Mutations in a nanobody against ribosomal protein uS17

The binder, a nanobody, covered a face of bacterial small ribosomal subunit protein uS17 formed by the N-terminal segment and nearby strands and loops, where basic side chains lie among hydrophobic ones. All structures and binding outcomes here were computed, not measured.

Target sequence: MSETTVERGTRKVRKGTVVSKSGDKSITVRVERRLLHPIYGKVVKTSKKFHAHDEANVAKVGDTVTIMETRPLSKTKRWRLVSVEEK

Starting binder: EVQLVESGGGLVQPGGSLRLSCAASGSISNILYEAWYRQAPGKGRELVAGILAIGATEYADSVKGRFTISRDNAKNTLYLQMNSLRPEDTAVYYCAFEVLNEEYEKALAYWGQGTLVTVSS

Predicted starting complex, target first:
Amino acid sequence: MSETTVERGTRKVRKGTVVSKSGDKSITVRVERRLLHPIYGKVVKTSKKFHAHDEANVAKVGDTVTIMETRPLSKTKRWRLVSVEEK
Amino acid sequence: EVQLVESGGGLVQPGGSLRLSCAASGSISNILYEAWYRQAPGKGRELVAGILAIGATEYADSVKGRFTISRDNAKNTLYLQMNSLRPEDTAVYYCAFEVLNEEYEKALAYWGQGTLVTVSS
């Protein structure tokens, strides 16, 4: 039996909009989340900024991007750019 | 439904070379990261090499200059070319494909069963 699928080391993934860049291959990504209020049951929108590493330096302000948590390689940058949506 | 099949492991002398392959069967979409990990007896699993969806590659310091990760998108196959093998490279090598799962905001990982590489005289 070679059909083994194991959900190990599942990394957090976020999708958002690049709102700024630093000159050191760093981007700031704003991620909007929709949550159901636990008491009132209505949708609430929140946003949070994440600092991510763009090794290829390809993201631009305004791009919609996907970032992924990177725990094994860095304590100070927990997120990495993994894709940029094409328009 | 998705099946990852590793091949190419075996016994090789120090200084030798092996090429590992990881063929994915079935439909896999939204791949974010493809990687090789290894686990030596009595140790934890460690990253060997990986390719991000944007094409950037990563290598463990211990294998830089000796190993090369690549993929063939037409064949949906991930490769690891291992040159100048050393006894400390002895381990079970696993391929992993991490894909987007928008439902959980977490990547899902598909793991192969592993292929043994033994480097010994």
């Amino acid at each position: 039996m070679s059909e083994t699928t194991v959900e190990r080391g599942t990394r957090k993934v976020r999708k958002g909009t690049v709102v700024s860049k630093s000159g050191d291959k760093s981007i700031t990504v704003r991620v909007e989340r929709r949550l159901l209020h636990p008491i009132y049951g209505k949708v609430v929108k929140t946003s949070k900024k994440f600092h991510a590493h763009d090794e290829a330096n390809v993201a631009k302000v305004g791009d919609t991007v996907t970032i992924m948590e990177t725990r094994p390689l860095s304590k100070t940058k927990r997120w990495r750019l993994v894709s940029v949506e094409e328009k | 439904e998705v099946q990852l099949v590793e091949s190419g492991g075996g016994l090789v002398q120090p200084g030798g070379s092996l090429r590992l392959s990881c063929a994915a069967s079935g439909s896999i979409s939204n791949i974010l990261y493809e990687a090789w990990y290894r686990q030596a007896p009595g140790k934890g699993r460690e990253l060997v090499a990986g390719i991000l969806a944007i094409g950037a590659t990563e290598y463990a310091d211990s294998v830089k200059g000796r190993f090369t990760i690549s993929r063939d998108n037409a064949k949906n196959t991930l490769y690891l070319q291992m040159n100048s093998l050393r006894p400390e490279d002895t381990a079970v090598y696993y391929c992993a494909f991490e894909v987007l799962n928008e439902e959980y905001e977490k990547a899902l990982a598909y793991w192969g069963q592993g292929t043994l590489v033994t480097v010994s005289s």

Residues are numbered sequentially along each chain, not by an antibody scheme. Each mutant was made from, and compared with, the best design so far, called the parent.

Mutant 1. Predicted affinity for the target improved after K106T. In CDR3, Lys106 had packed against the target's Lys12, whereas threonine only brushed that stretch. Removing a positive charge beside a basic loop may have mattered more than the lost packing. This became the parent.

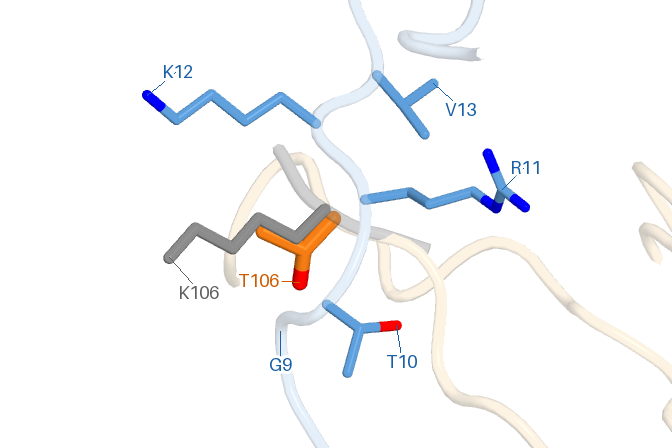
K106T near target Gly9 to Val13, with the old side chain gray, the new one orange and target residues blue. These views use one predicted model apiece and draw its polar contacts as dashes; a bond that most other predictions lack is treated as absent in the text.

Mutant 2. With E58Y and E98D, the modelled interaction suffered. In CDR2, Tyr58 replaced a salt bridge to target Arg80 with packing alone, while the shorter Asp98 in CDR3 kept its bridge to target Arg11. The lost charge pair was a plausible cause, although binder Ile54 also lost its backbone hydrogen bond to target Val82.

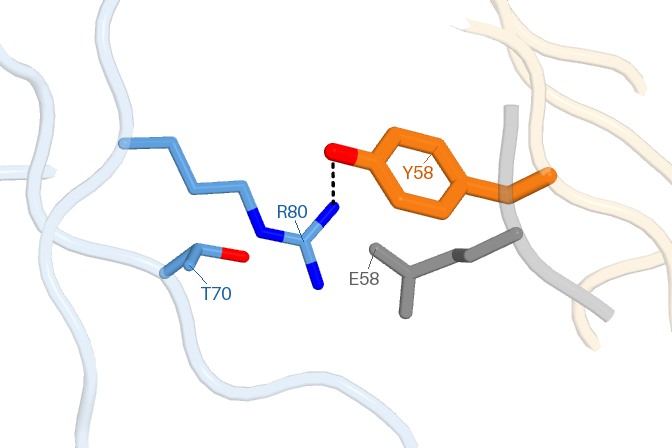
E58Y with target Thr70 and Arg80.

Mutant 3. The A53R, E105M form was predicted to grip the target more tightly. Arg53 in CDR2, like the alanine, made only glancing contact. Met105 in CDR3 gave up a salt bridge to target Arg33 but kept the backbone hydrogen bond to Val13 and added packing on Val13 and Arg14. That nonpolar contact may have outweighed the charge pair, though neither mutation was tested alone. Both were carried forward.

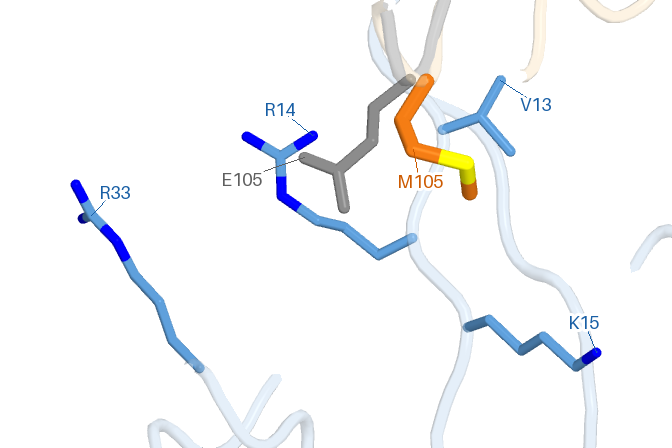
E105M with target Val13, Arg14, Lys15 and Arg33.

Mutant 4. Computed affinity fell after A109Q. In CDR3, Ala109 had grazed target Val6 and Glu7; Gln109 instead made a backbone hydrogen bond to Gly9. Elsewhere, binder Ile54 came away from target Val58. These contacts did not clearly explain the decline.

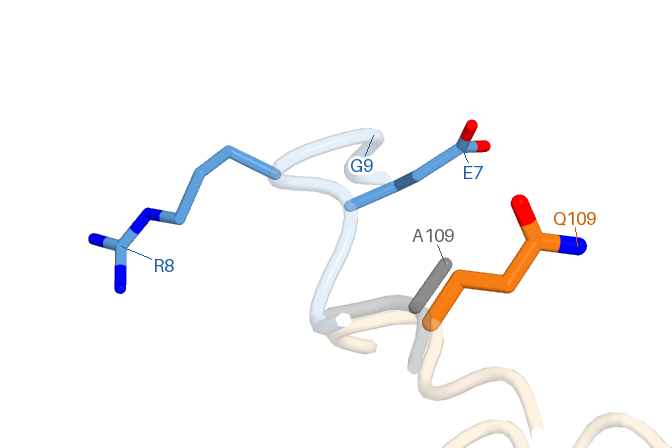
A109Q with target Glu7, Arg8 and Gly9.

Mutant 5. The predicted interaction benefited from I28T, Y33E and I54V together. Position 28 in CDR1 made no lasting contact either way. Nearby, Tyr33 had packed on target Met68 and Arg71, whereas Glu33 formed salt bridges to Arg11 and Arg71, and binder Glu58 gained a bridge to Arg71 too. Val54 in CDR2 kept the backbone bond to target Val82, exchanging contact with Val58 and Val84 for Leu81. Placing an acid between arginines looked the likeliest benefit. All three mutations entered the parent.

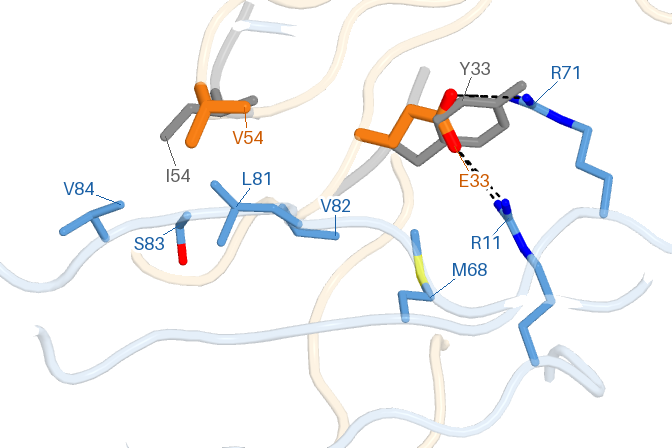
I54V and Y33E with target Arg11, Met68, Arg71 and Leu81 to Val84.

Mutant 6. The A56L, E58R form was expected to hold the target far less tightly. Leu56 in CDR2 packed on target Glu55, as alanine had. Arg58 forfeited the bridges to target Arg71 and Arg80 and brought a positive charge close to Arg11 and Arg80. Repulsion probably compounded the loss of attraction, consistent with the milder decline in the tyrosine-bearing mutant 2.

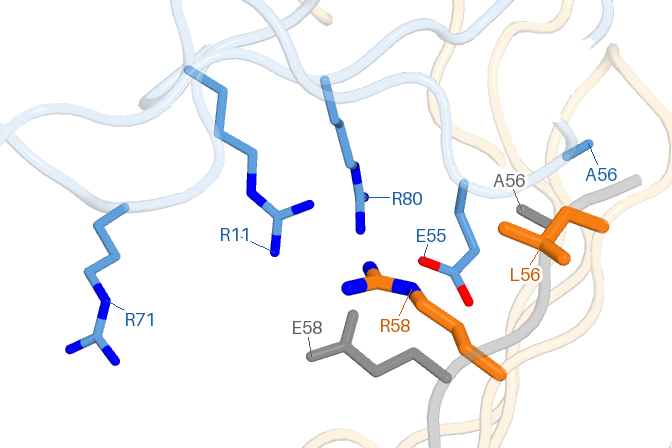
E58R and A56L with target Arg11, Glu55, Ala56, Arg71 and Arg80.

Mutant 7. Predicted affinity dropped sharply after E33G and M105I. Glycine left nothing at position 33 to pair with target Arg11 and Arg71. The branched Ile105 retained the backbone bond to target Val13 but lost methionine's packing on Val13 and Arg14. Either loss could have contributed, and the parent stayed.

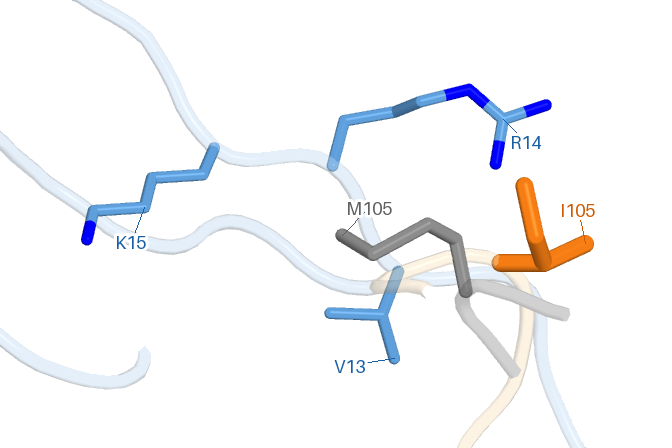
M105I with target Val13, Arg14 and Lys15.

Mutant 8. The computed interaction suffered in the E33Y, E102Q, M105L variant. Tyr33 packed on target Met68 in place of its salt bridges, neutral Gln102 in CDR3 lost the bridge to target Lys15, and Leu105 kept only the backbone bond. The decline was smaller than in mutant 7, perhaps because tyrosine offered packing that glycine could not.

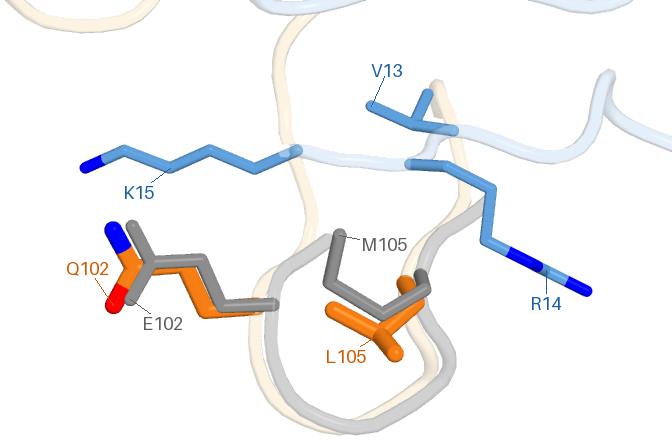
M105L and E102Q with target Val13, Arg14 and Lys15.

Mutant 9. The L52F, V54F, E98M form had a much weaker predicted grip. Both CDR2 phenylalanines touched more of the target, but position 54 lost its backbone bond to target Val82. Met98 packed on target Arg11 and Met68 instead of forming a salt bridge, and binder Glu33 left Arg11 and Arg71 for Arg80. The added bulk may have displaced the binder from its polar partners.

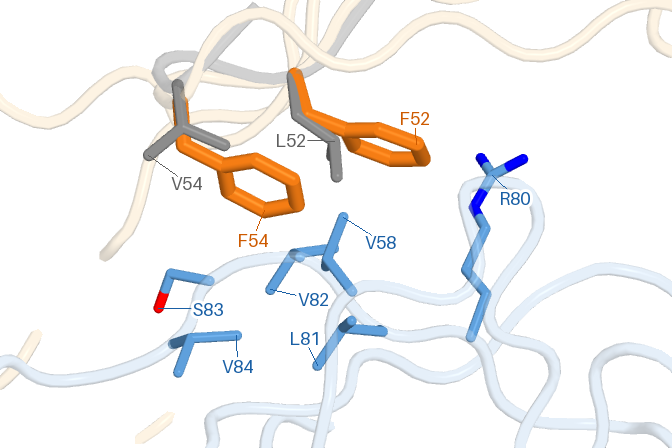
V54F and L52F with target Val58 and Arg80 to Val84, the old binder laid onto the new pose.

Mutant 10. Modelled affinity was essentially unchanged after L32I, E98S and L108I. Ile32 in CDR1 preserved packing on target Met68 and Val82, Ser98 replaced the salt bridge to target Arg11 with a hydrogen bond, and Ile108 in CDR3 lost contact with target Val6 and Arg8. A neutral polar residue thus seemed tolerable at 98, unless the effects cancelled. The parent was retained.

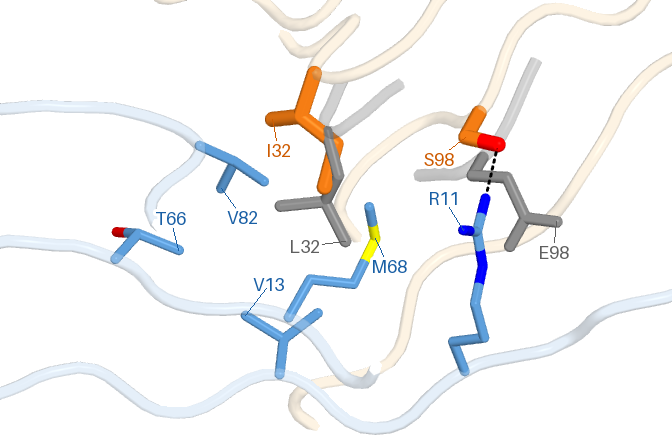
L32I and E98S with target Arg11, Val13, Thr66, Met68 and Val82.

Mutant 11. With L32I and V54W, the predicted interaction suffered badly. Ile32 kept target Met68 but lost Val82. Trp54 reached out to target Ala56 and Val58 yet, like phenylalanine, lost the backbone bond to Val82. Since L32I had been tolerated in mutant 10, the likelier cause was a ring too large to let the backbones meet.

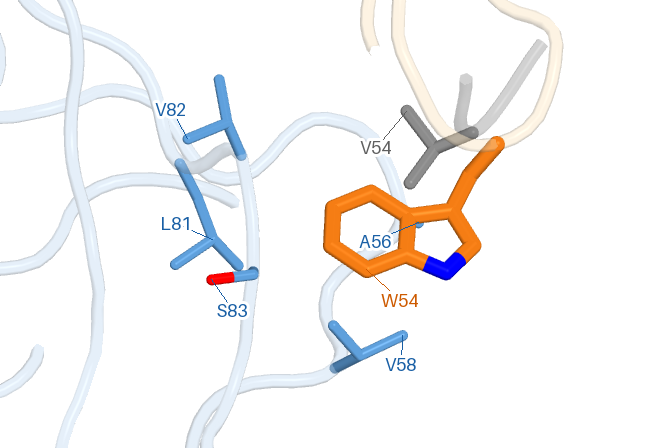
V54W with target Ala56, Val58 and Leu81 to Ser83, the old binder laid onto the new pose.

Mutant 12. The L100W, L108I form gripped more tightly in the prediction. In CDR3, Leu100 had packed only on target Val13, while tryptophan also covered Lys15 and Thr66, and binder Leu32 gained contact with Val13 and Thr66. Ile108 kept target Arg8 but lost Val6. The broad indole ring, well suited to lying against such side chains, probably supplied the gain, though it was not tested alone. Both mutations were kept.

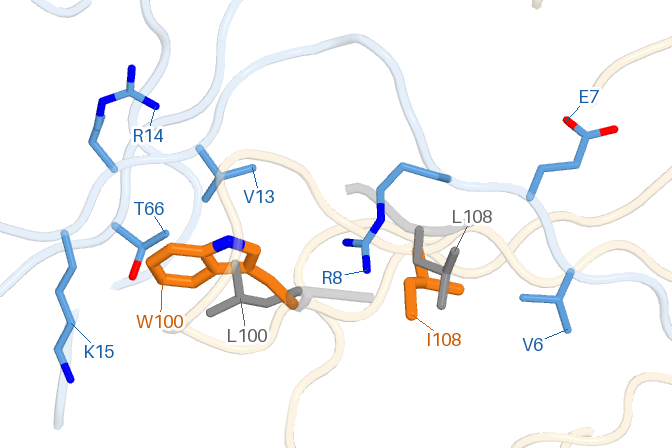
L100W and L108I with target Val6 to Arg8, Val13 to Lys15 and Thr66.

Mutant 13. Predicted affinity was reduced by N101D. Asn101 in CDR3 had no stable contact, and aspartate formed a salt bridge to target Arg8. However, binder Leu32 and Trp100 both lost their packing on target Thr66, suggesting that the new bridge drew the loop out of a better position.

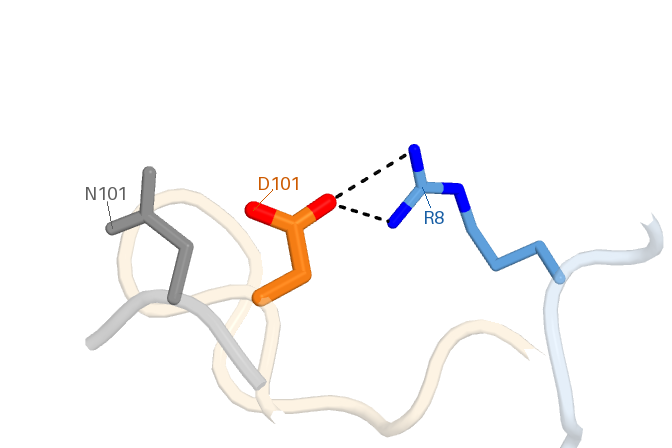
N101D with target Arg8.

Mutant 14. The modelled interaction suffered severely from E33R. Binder Arg33 packed on target Met68, but the bridges to Arg11 and Arg71 gave way to like charges near Arg11 and Arg80. Binder Tyr37, Leu47 and Glu58 also lost hold of target Arg71. This single mutation gave the clearest evidence that position 33 faced a site suited to negative charge.

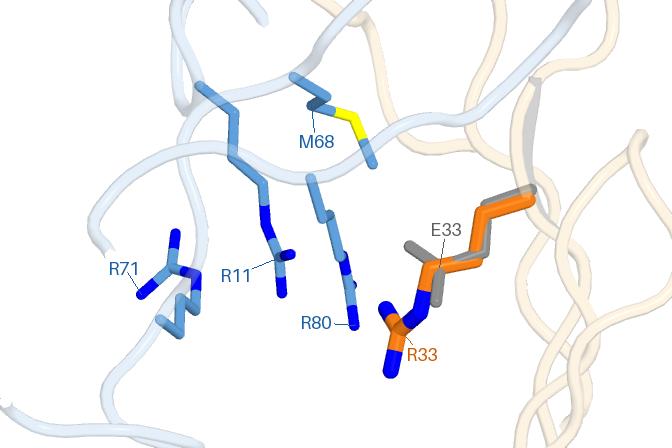
E33R with target Arg11, Met68, Arg71 and Arg80.

Mutant 15. The N30G, V99L, N101D form was predicted to bind less tightly. Positions 30 in CDR1 and 99 in CDR3 made no persistent contact before or after. Asp101 again paired with target Arg8, while binder Leu32 lost target Thr66 and binder Glu102 lost its bridge to target Lys15. As in mutant 13, the new bridge apparently cost more than it gave.

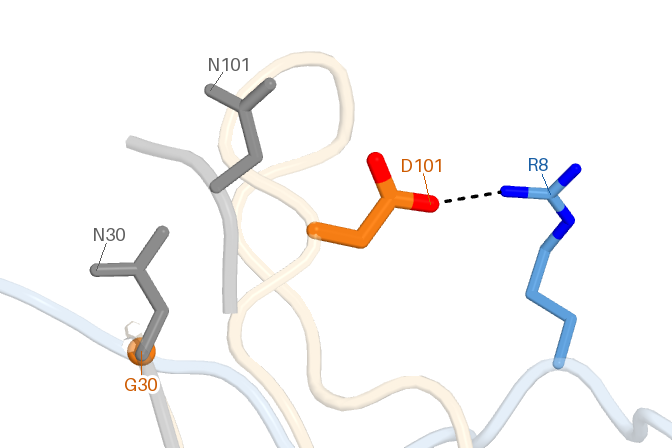
N101D and N30G with target Arg8.

Mutant 16. Computed affinity fell steeply after L52M and V54E. In the parent, Leu52 packed on target Val82, and Val54 lay against Val58, Leu81, Val82 and Ser83. The mutant could not be placed reliably on the target, so its contacts were unknown. Burying a carboxylate in this largely nonpolar patch would plausibly be costly.

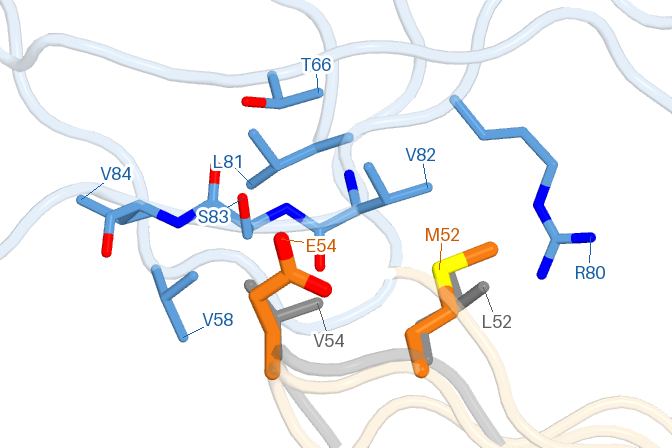
V54E and L52M with target Val58, Thr66 and Arg80 to Val84, the variant laid onto the earlier design's pose.

The best design was mutant 12, carrying I28T, Y33E, A53R, I54V, L100W, E105M, K106T and L108I. It was predicted to bind far better than the starting binder, with moderate confidence in the modelled interface.

Final binder: EVQLVESGGGLVQPGGSLRLSCAASGSTSNILEEAWYRQAPGKGRELVAGILRVGATEYADSVKGRFTISRDNAKNTLYLQMNSLRPEDTAVYYCAFEVWNEEYMTAIAYWGQGTLVTVSS

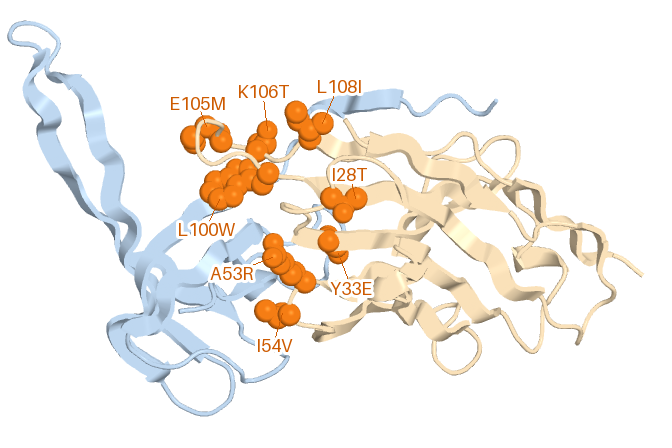
The final complex, with the target pale blue, the binder pale orange and side chains that differ from the start as orange spheres.

The predictions favored acids at binder positions 33 and 58, facing target Arg11, Arg71 and Arg80, and an acid or possibly a small polar residue at 98. They favored a compact hydrophobe at 54, preserving the backbone bond to target Val82. In CDR3, the preferred set was tryptophan at 100 over target Val13, Lys15 and Thr66, methionine at 105 against Arg14, and threonine rather than lysine at 106, where the binder's backbone went on to run along the target's N-terminal segment. Several of these preferences rested on combined mutations. The predictions argued against arginine at 33 or 58, aromatic or acidic residues at 54, aspartate at 101 and glutamine at 109. Even on this basic surface, an extra salt bridge was not favored when existing packing was lost with it.